User: What is the target, and where does the antibody sit on it?

Model: It is a PqqD family protein from Myxococcia, possibly just one domain of it. The site spans helices, strands and the loops beside them.

User: Here is the target sequence: MSSLKQNSSVHFRNFDEHLILLDPNNALLHQLNEVGARIWELCDGQHTANEIANTLAQEYDVSVEQAREDLEQFTTQLKAKNLVTVGSSATT

And here is the starting antibody Fv: VH: EVQLVESGGGLMRPGGSLKLSCAASGFTFSRYSMSWVRQTPEKRLEWVAYINQKGVLWYYADTEKGRFTISRDNAKNTLYLQLSSLKIEDTAMYYCVRYDEGKEMLDYWGQGTSVTVSS VL: DIKMTQSPSSMYASLGERVTFTCKASQDIDLIVSWFQQRPGKSPKTLIYRTSNRHDGVPSRFSGSGSGQDYSLTISSLEYEDMGVYFCLQLEQDPLTFGGGTKLELK

Modelled complex:
């Protein structure tokens, strides 16, 4: 069971309604809207992709299927840019 | 038929602002990431900005100043680029380009809109 | 940033000739290279993606190859409509970067 976690080297700050990600190892600043910022917040090492999708479906009043599709697309982009990492879910 | 039609270019003085638009048709706009690419008078191609399919993530080639703002309105099938604090070196033909994430390809280009910055 | 170097800046060829364009990356990249054609007065048109795949509608006389730092585009038999400038692009690493282009002119 894989969990998503913010890469600890990435700094972030709010600017108006956007979240700005700064990674010293990435030449470009990435900007996230409100939904992206919420997903980033949920990438805390304690949630699987399915758990994040369920949370988003509830918070934004969309189907779980739509939330899962959008999340997979977005988190694939975050992983490719090394902004999040994938770990084994903790067996508590 | 995929069509991308840019507009909003023109002649500007340094320090001015301009908003470029790109009208998309012939495909499901919200399923594609988009980019702006410009071509300088010296004919060099420069990637300018990227925005993902839903407008959740975006970023720019120029990380220092934030003079450009990319956005999209999927209800209107329109991509935008706001140019602010224009400099002479921003003079270029600006192209709206569709990005196919699966193929990792800039696959369709618009006709371009011309931006000229001179004193 | 990955720099893409195209040389020469222009070349001449005759109709029916085999023509090869080259593009060198400043570091190894994993085959995520595209090629574009820009005819005089027109916007760029995508020819090749991921080194060797032809985009829809691109004639079979165009082919791409390469690995590591060295990538090429070949026209097997030059036709008149192939005149223009050819650009490479790496999409391996942001920022996306284009080569400087090679202009193809008819002898």
């Amino acid at each position: 069971m894989s969990s998503l976690k913010q890469n600890s080297s990435v700094h972030f700050r709010n600017f108006d309604e956007h979240l700005i990600l700064l990674d010293p190892n990435n030449a470009l600043l990435h900007q996230l809207n409100e939904v992206g910022a919420r997903i980033w917040e949920l990438c805390d090492g304690q949630h699987t992709a399915n758990e994040i999708a369920n949370t988003l479906a509830q918070e934004y009043d969309v189907s779980v299927e739509q939330a899962r599709e959008d999340l997979e697309q977005f988190t694939t982009q975050l992983k490719a840019k090394n902004l999040v990492t994938v770990g084994s879910s903790a067996t508590t | 038929e995929v069509q991308l039609v840019e507009s909003g270019g023109g002649l500007m003085r340094p320090g001015g602002s301009l908003k470029l638009s790109c009208a998309a048709s012939g495909f499901t706009f919200s399923r594609y990431s988009m980019s702006w690419v410009r071509q300088t008078p010296e004919k060099r191609l420069e990637w300018v900005a990227y925005i993902n399919q839903k407008g959740v993530l975006w970023y720019y080639a120029d990380t220092e100043k934030g003079r450009f703002t990319i956005s999209r309105d999927n209800a209107k099938n329109t991509l935008y680029l706001q140019l602010s604090s224009l400099k002479i070196e921003d003079t270029a033909m600006y192209y709206c380009v569709r990005y196919d994430e699966g193929k990792e390809m800039l696959d369709y280009w618009g006709q371009g809109t011309s931006v000229t910055v001179s004193s | 940033d990955i720099k893409m170097t195209q040389s020469p800046s222009s070349m001449y060829a005759s109709l029916g000739e085999r023509v090869t364009f080259t593009c060198k990356a400043s570091q190894d990249i994993d085959l995520i290279v595209s090629w574009f054609q820009q005819r005089p007065g027109k916007s760029p048109k995508t020819l090749i993606y991921r080194t060797s795949n032809r985009h829809d509608g691109v004639p079979s006389r165009f082919s791409g190859s390469g690995s590591g730092q060295d990538y090429s585009l070949t026209i097997s038999s030059l036709e008149y409509e192939d005149m223009g400038v050819y650009f490479c692009l790496q999409l391996e690493q942001d920022p996306l970067t284009f080569g400087g282009g090679t202009k193809l002119e008819l002898k």

Model: Numbering runs sequentially along each chain, not by an antibody scheme. Every structure and binding outcome here is computed, not measured. At the start, heavy CDR-H2 lies along target residues His30 to Asn33 and reaches the helix bearing Phe74 and Gln77, while light CDR-L3 meets target Leu28 and Lys81. I call the best design so far the incumbent.

User: The first trial pairs heavy N52R and V56T in CDR-H2. Asn52 hydrogen-bonds to target Gln77, while Val56 pairs backbones with target Asn33 and touches Phe74. Is this variant predicted to bind less well than the incumbent?

Model: Yes, far less well, by prediction. No reliable pose emerges. Arginine may crowd Gln77, or threonine may be too polar beside Phe74, but the edits cannot be separated.

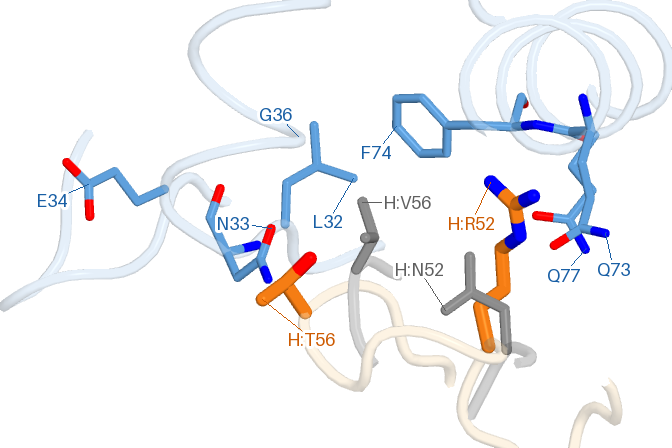
Heavy N52R and V56T, laid onto the earlier pose near target Asn33, Phe74 and Gln77, with old side chains gray, new ones orange and target residues blue. Each close-up shows one of several predicted models, with close polar atoms joined by dashes; the description keeps to bonds found in a majority of the models.

User: Would heavy N52S alone, replacing that Gln77 partner, be expected to raise or lower binding?

Model: Lower it sharply, most likely. The model cannot place the antibody with confidence. Serine may be too short to stand in for asparagine's amide.

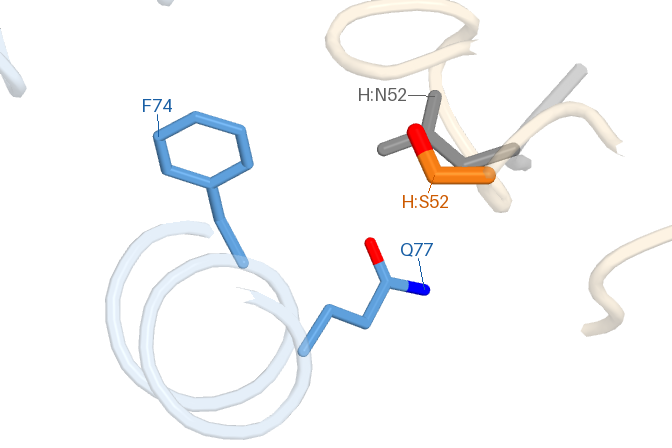
Heavy N52S beside target Phe74 and Gln77.

User: Heavy Lys54, also in CDR-H2, just grazes target Asp70. Is K54I predicted to make a stronger partner?

Model: No, a much weaker one is predicted, with an uncertain pose. A positive charge near Asp70 may matter even without close contact.

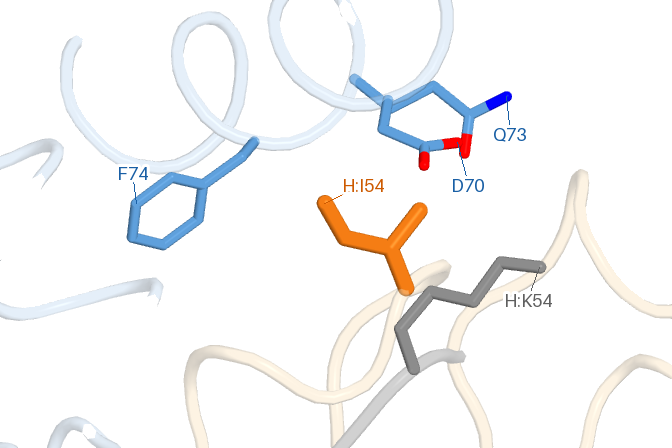
Heavy K54I near target Asp70, Gln73 and Phe74.

User: Light Asp94, in CDR-L3, touches target Leu28 and forms a salt bridge with Lys81. Would the D94L variant be expected to bind less well?

Model: Yes, far less well in the prediction, which settles on no pose. Leucine cannot pair with Lys81's charge, a plausible cause.

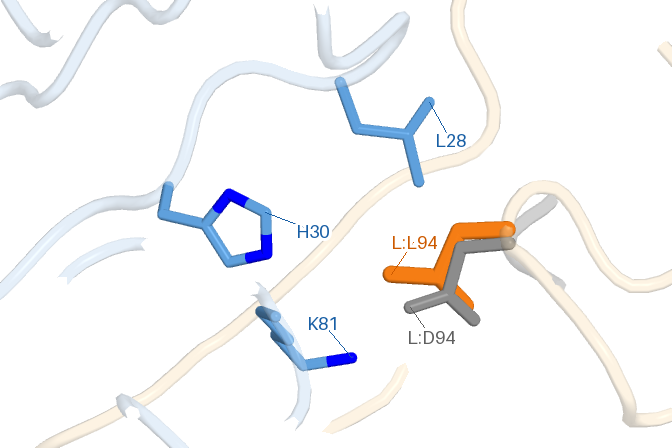
Light D94L, laid onto the earlier pose near target Leu28, His30 and Lys81.

User: Heavy Leu57 rests against target His30, Leu32 and Phe74. Is L57V predicted to raise or lower binding?

Model: Lower it greatly, most likely. The modelled pose becomes unreliable. Valine is also hydrophobic, but it is shorter and probably fits this patch poorly.

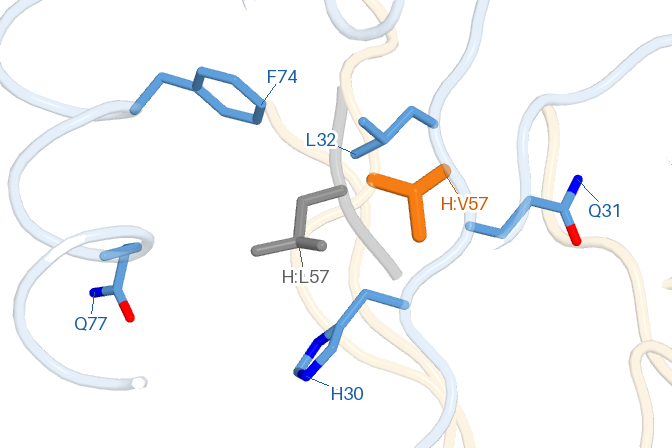
Heavy L57V near target His30, Leu32 and Phe74.

User: Heavy Ser33, in CDR-H1, only brushes target Gln77. Is S33I expected to give a stronger partner?

Model: No, a far weaker one is predicted, with no trustworthy pose. So faint a contact explains little, though isoleucine might crowd the polar groups around Gln77.

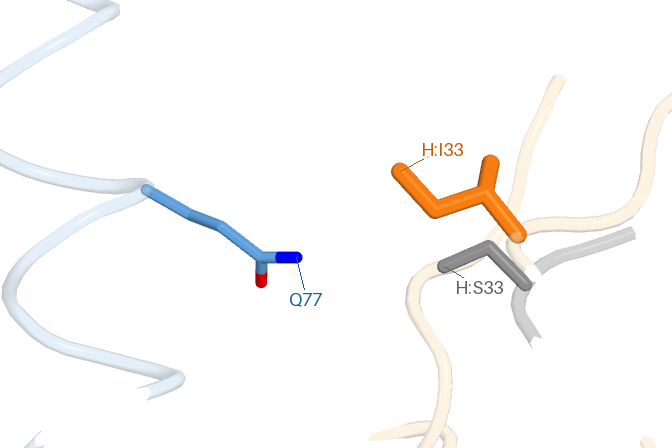
Heavy S33I near target Gln77.

User: Heavy Gln53, in CDR-H2, lies against target Gln73. Is the Q53L variant predicted to bind less well?

Model: Yes, predicted binding falls a long way and the placement is uncertain. This glutamine-rich helix face may prefer a polar neighbour.

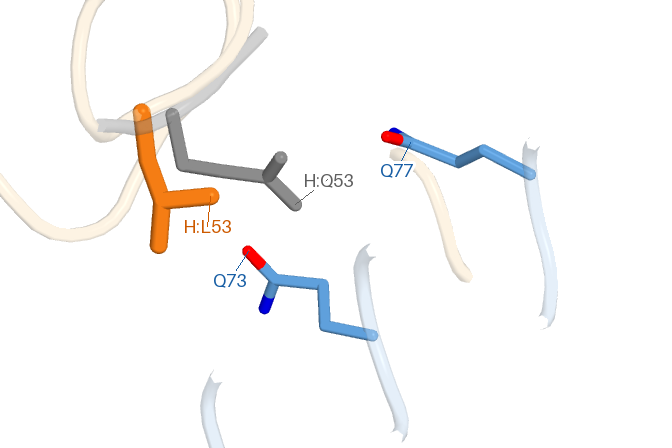
Heavy Q53L, laid onto the earlier pose near target Gln73 and Gln77.

User: Heavy Trp58, in CDR-H2, covers target His18, Gln31, Leu32 and Asn33. It pairs backbones with Gln31 and makes a further hydrogen bond to it. Would W58F be expected to raise or lower binding?

Model: Raise it, most likely, so this becomes the incumbent. Phe58 keeps the packing and the backbone pairing. The further hydrogen bond goes and appears dispensable. The smaller ring may sit more easily, though the contacts do not show why.

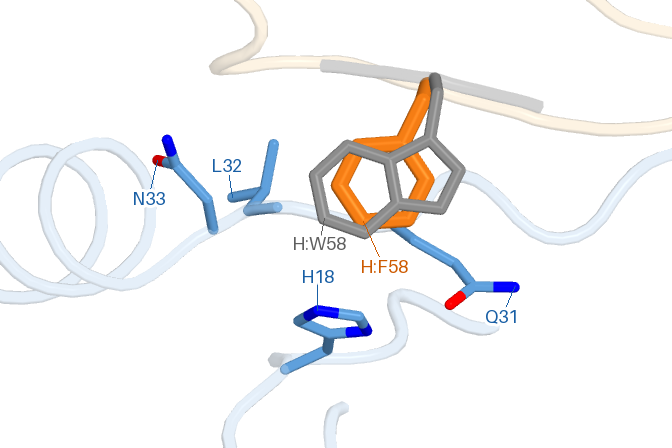
Heavy W58F against target His18, Gln31, Leu32 and Asn33.

User: With Phe58 in place, heavy Lys54 packs against target Asp70. Is K54Y predicted to make a stronger partner?

Model: No, a far weaker one is expected, without a dependable pose. Like isoleucine, tyrosine removes the charge that probably complements Asp70.

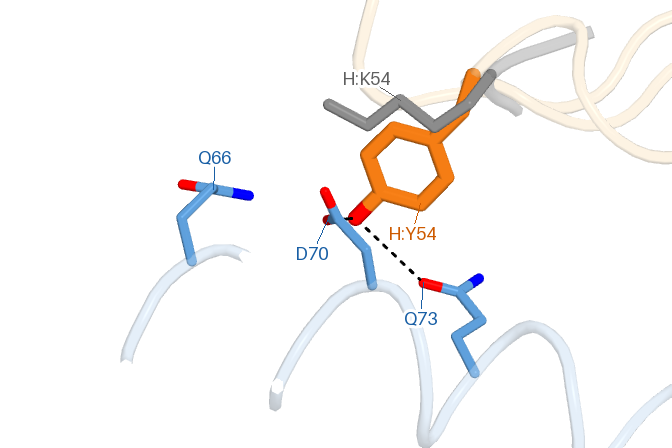
Heavy K54Y near target Gln66, Asp70 and Gln73.

User: Heavy Val56 still pairs backbones with target Asn33 and touches Asn33 and Phe74. Would the V56Y variant be expected to bind less well?

Model: No, it is predicted to bind better, and the edit is carried forward. Tyr56 keeps the backbone pairing, packs against target Val35, Gly36, Ile39, Asp70 and Phe74, and hydrogen-bonds to Asp70. Heavy Lys65 also gains contact with target Leu29. The ring seems to fill a largely hydrophobic space between helices that valine cannot reach.

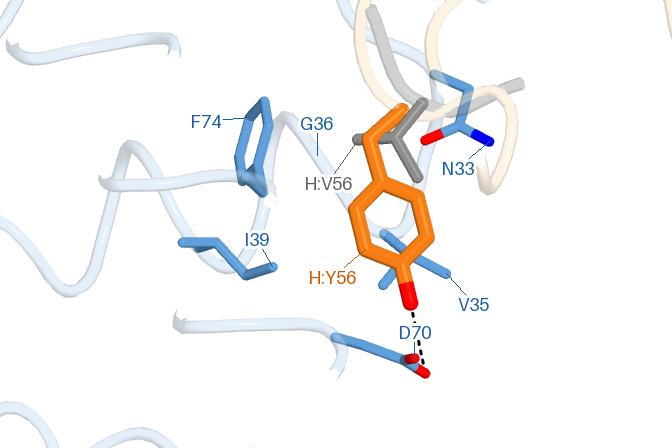
Heavy V56Y among target Val35, Gly36, Ile39, Asp70 and Phe74.

User: Next come heavy K103E and light P95I together. Lys103, in CDR-H3, has no stable target contact, and Pro95, in CDR-L3, rests on target Leu28. Are they predicted to raise or lower binding?

Model: Raise it, most likely, and both join the incumbent. Glu103 makes no lasting contact either, and Ile95 stays on Leu28. Heavy Leu57 trades target Phe74 for Gln77, while heavy Tyr59 gains packing with target Leu29 and a hydrogen bond to His30. Hydrogen bonds from heavy Gln53 to Gln77 and heavy Tyr56 to Asp70 disappear. The interface may settle more favorably, but neither edit can be credited alone.

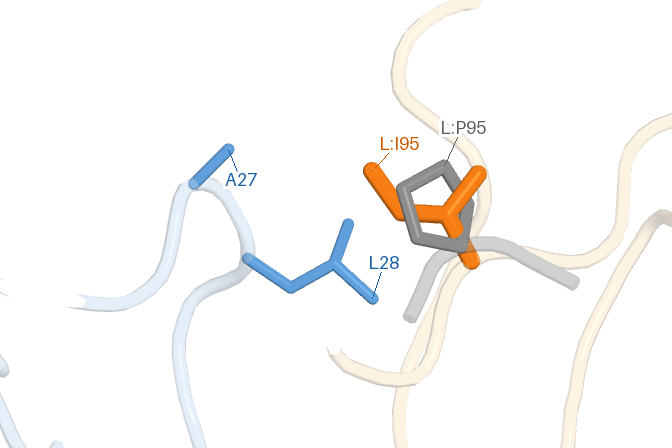
Light P95I beside target Ala27 and Leu28.

User: Heavy Asn52 still hydrogen-bonds to target Gln77. Is N52F expected to give a stronger partner?

Model: No, a weaker one, as modelled. Phe52 packs against target Gln77 and Lys81, and heavy Arg31 gains a salt bridge with target Glu69. But Gln77 loses its hydrogen bonds to position 52 and to heavy Tyr50 and Glu101, and its contact with heavy Leu57. Asparagine's size and polarity seem to suit this network better than any replacement tried.

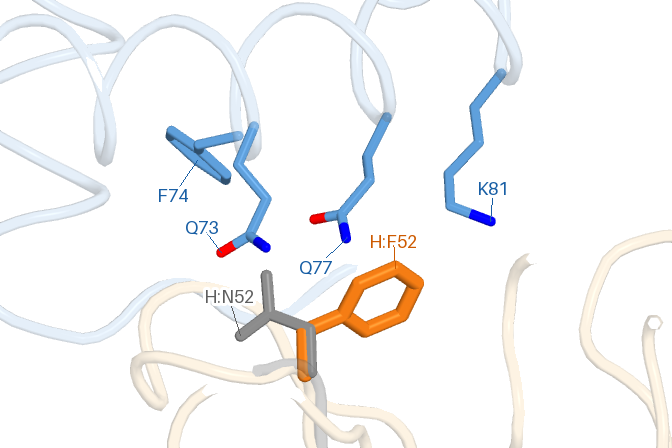
Heavy N52F near target Gln77 and Lys81.

User: Heavy Leu57 now touches target His30, Leu32, Gln77 and Lys81. Would the L57Y variant be expected to bind less well?

Model: Yes, less well, by prediction. Tyr57 hydrogen-bonds to His30 and packs against His30, Leu32, Phe74 and Lys81, but heavy Tyr59 loses its hold on target Leu29 and His30. The larger ring apparently gains contacts at its neighbour's expense.

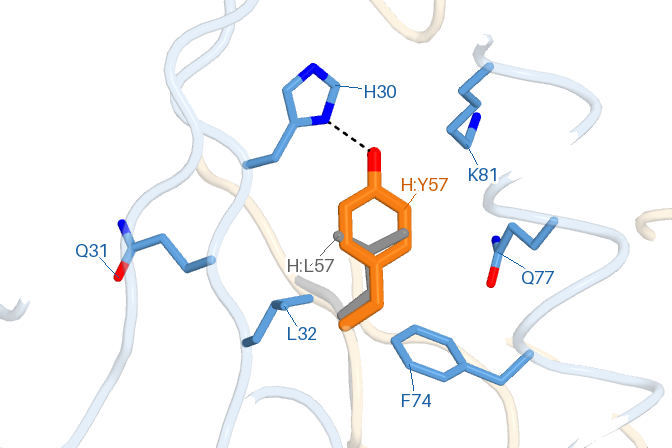
Heavy L57Y among target His30, Leu32, Phe74 and Lys81.

User: Light Asp94 now hydrogen-bonds to target Asn26 and keeps its salt bridge with Lys81. Is D94S predicted to raise or lower binding?

Model: Lower it, most likely. Ser94 hydrogen-bonds to Lys81, but the salt bridge and the Asn26 bond go, and heavy Leu57 leaves target Gln77. Together with the leucine result, this suggests the negative charge matters.

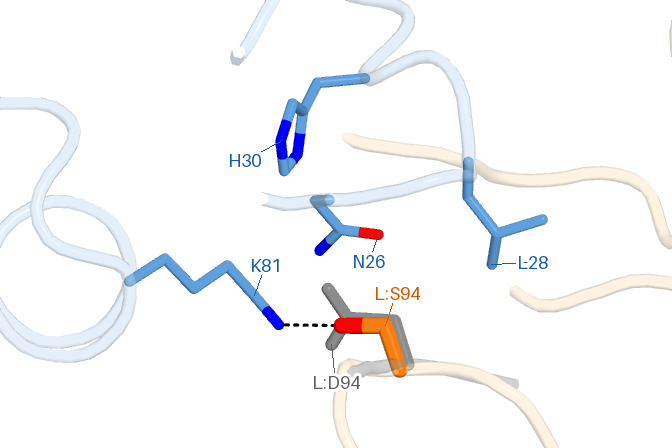
Light D94S near target Asn26 and Lys81.

User: In this incumbent, heavy Lys54 both packs against target Asp70 and forms a salt bridge with it. Is K54Y expected to make a stronger partner here?

Model: No, a far weaker one is predicted again. Tyr54 packs against target Asp70, Gln73 and Phe74 and hydrogen-bonds to Gln73, while heavy Tyr56 loses touch with Asp70. The added surface apparently cannot replace the charge pair.

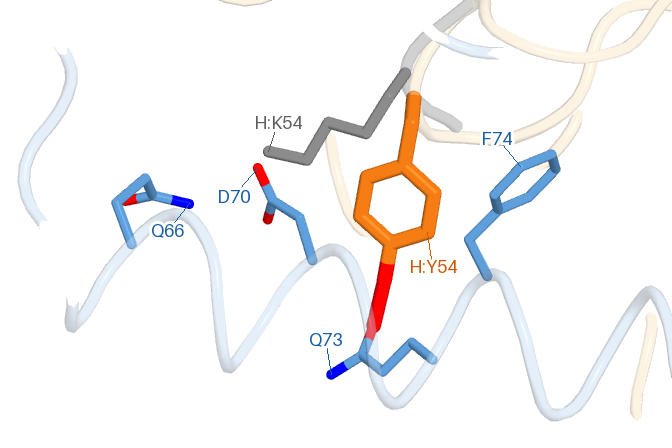
Heavy K54Y against target Asp70, Gln73 and Phe74.

User: Heavy Tyr59, in CDR-H2, lies across target Leu28, Leu29 and His30, and hydrogen-bonds to His30. Is the Y59V variant predicted to bind less well?

Model: Yes, far less well, as computed. Val59 still touches Leu28 and His30 but loses Leu29 and the hydrogen bond, and heavy Leu57 leaves target Gln77. New hydrogen bonds form from heavy Gln53 to Gln77, heavy Tyr56 to Asp70 and light Asp94 to His30, yet they do not compensate. Covering this loop probably takes tyrosine's reach.

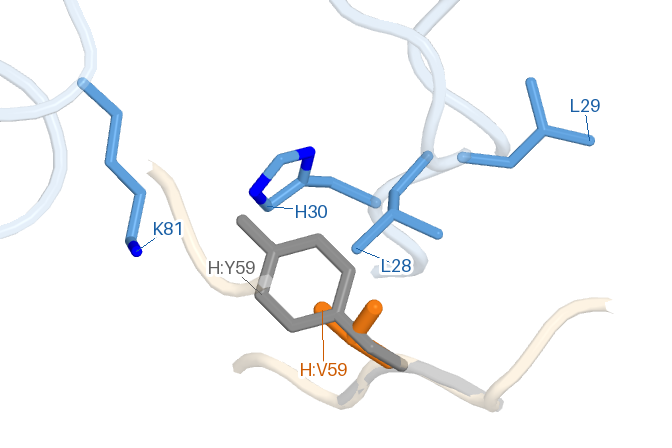
Heavy Y59V near target Leu28, Leu29 and His30.

User: Back at heavy Leu57, against target His30, Leu32, Gln77 and Lys81, would L57A be expected to raise or lower binding?

Model: Lower it steeply, most likely. Ala57 only skims target Gln31, Leu32 and Phe74. Heavy Tyr50 loses its bond to Gln77 and heavy Tyr59 leaves Leu29, despite gains elsewhere such as heavy Arg31 pairing with target Glu69. With valine and alanine apparently too small and tyrosine too bulky, leucine looks the best fit.

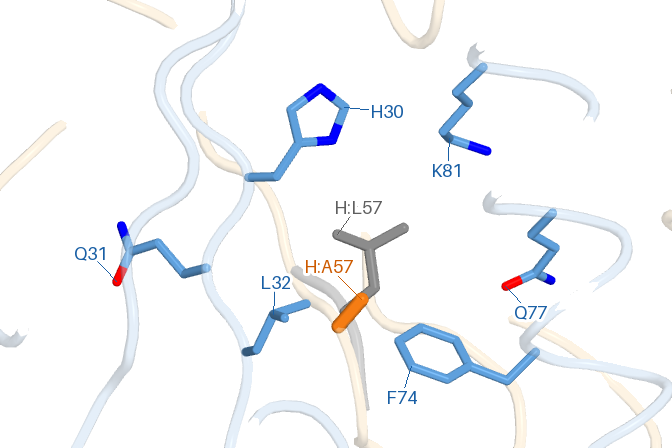
Heavy L57A near target Gln31, Leu32 and Phe74.

User: Heavy Tyr50, in CDR-H2, hydrogen-bonds to target Gln77. Is Y50W expected to give a stronger partner?

Model: No, a roughly equivalent one is predicted, so the incumbent stays. Trp50 makes only glancing contact with target Gln77 and Lys81. Heavy Gln53 and Glu101 gain contacts with Gln77, and light Asp94 with His30, while heavy Tyr56, Leu57 and Tyr59 each lose some packing. The gains and losses may cancel.

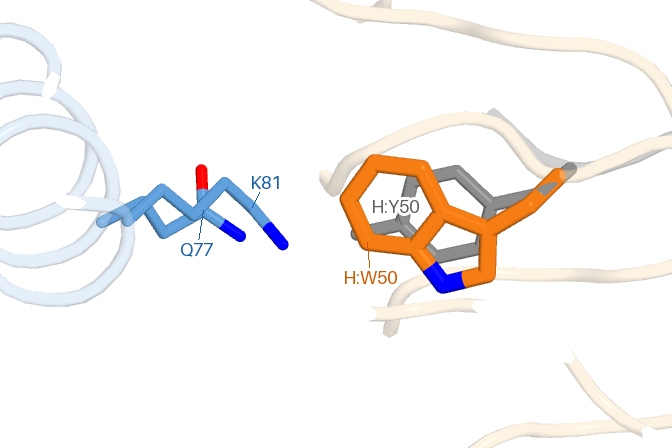
Heavy Y50W near target Gln77 and Lys81.

User: Which design is best overall?

Model: The one carrying heavy W58F, V56Y and K103E with light P95I. It is predicted to bind far better than the start, with a confidently modelled interface.

Its sequence is: VH: EVQLVESGGGLMRPGGSLKLSCAASGFTFSRYSMSWVRQTPEKRLEWVAYINQKGYLFYYADTEKGRFTISRDNAKNTLYLQLSSLKIEDTAMYYCVRYDEGEEMLDYWGQGTSVTVSS VL: DIKMTQSPSSMYASLGERVTFTCKASQDIDLIVSWFQQRPGKSPKTLIYRTSNRHDGVPSRFSGSGSGQDYSLTISSLEYEDMGVYFCLQLEQDILTFGGGTKLELK

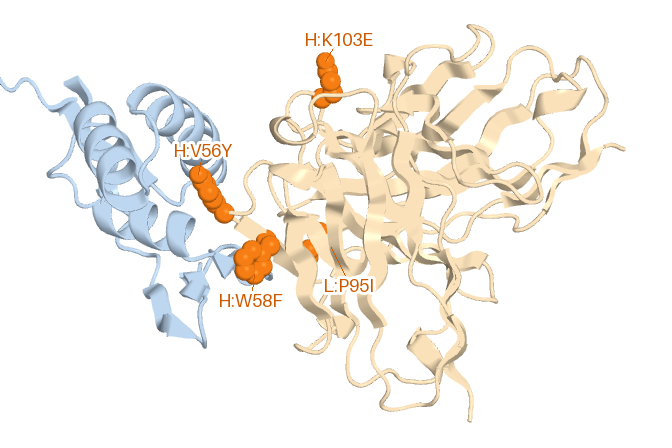
The whole final complex, with the target pale blue, the binder pale orange and side chains that differ from the start as orange spheres.

User: So what does this target want from a binder?

Model: The predictions favor an interface carried by heavy CDR-H2, with the backbones of positions 56 and 58 paired to target Asn33 and Gln31. They favor tyrosine at heavy 56, reaching target Val35, Gly36, Ile39 and Phe74; leucine at 57, against His30 and Leu32; phenylalanine over tryptophan at 58; and tyrosine at 59, across Leu28 to His30.

Around that core, they favor complementary charges: heavy Lys54 for target Asp70, and light Asp94 for target Lys81. Target Gln73 and Gln77 suit polar neighbours, especially heavy Asn52 and Gln53, while heavy 50 tolerates tyrosine or tryptophan. Heavy Glu103 and light Ile95 are supported only as a pair.

They argue against neutralizing heavy Lys54 or light Asp94, resizing heavy Leu57, shrinking heavy Tyr59, or putting hydrophobic side chains at heavy 33, 52 or 53. Extra contacts do not ensure better predicted binding when they cost a salt bridge or dislodge a neighbour.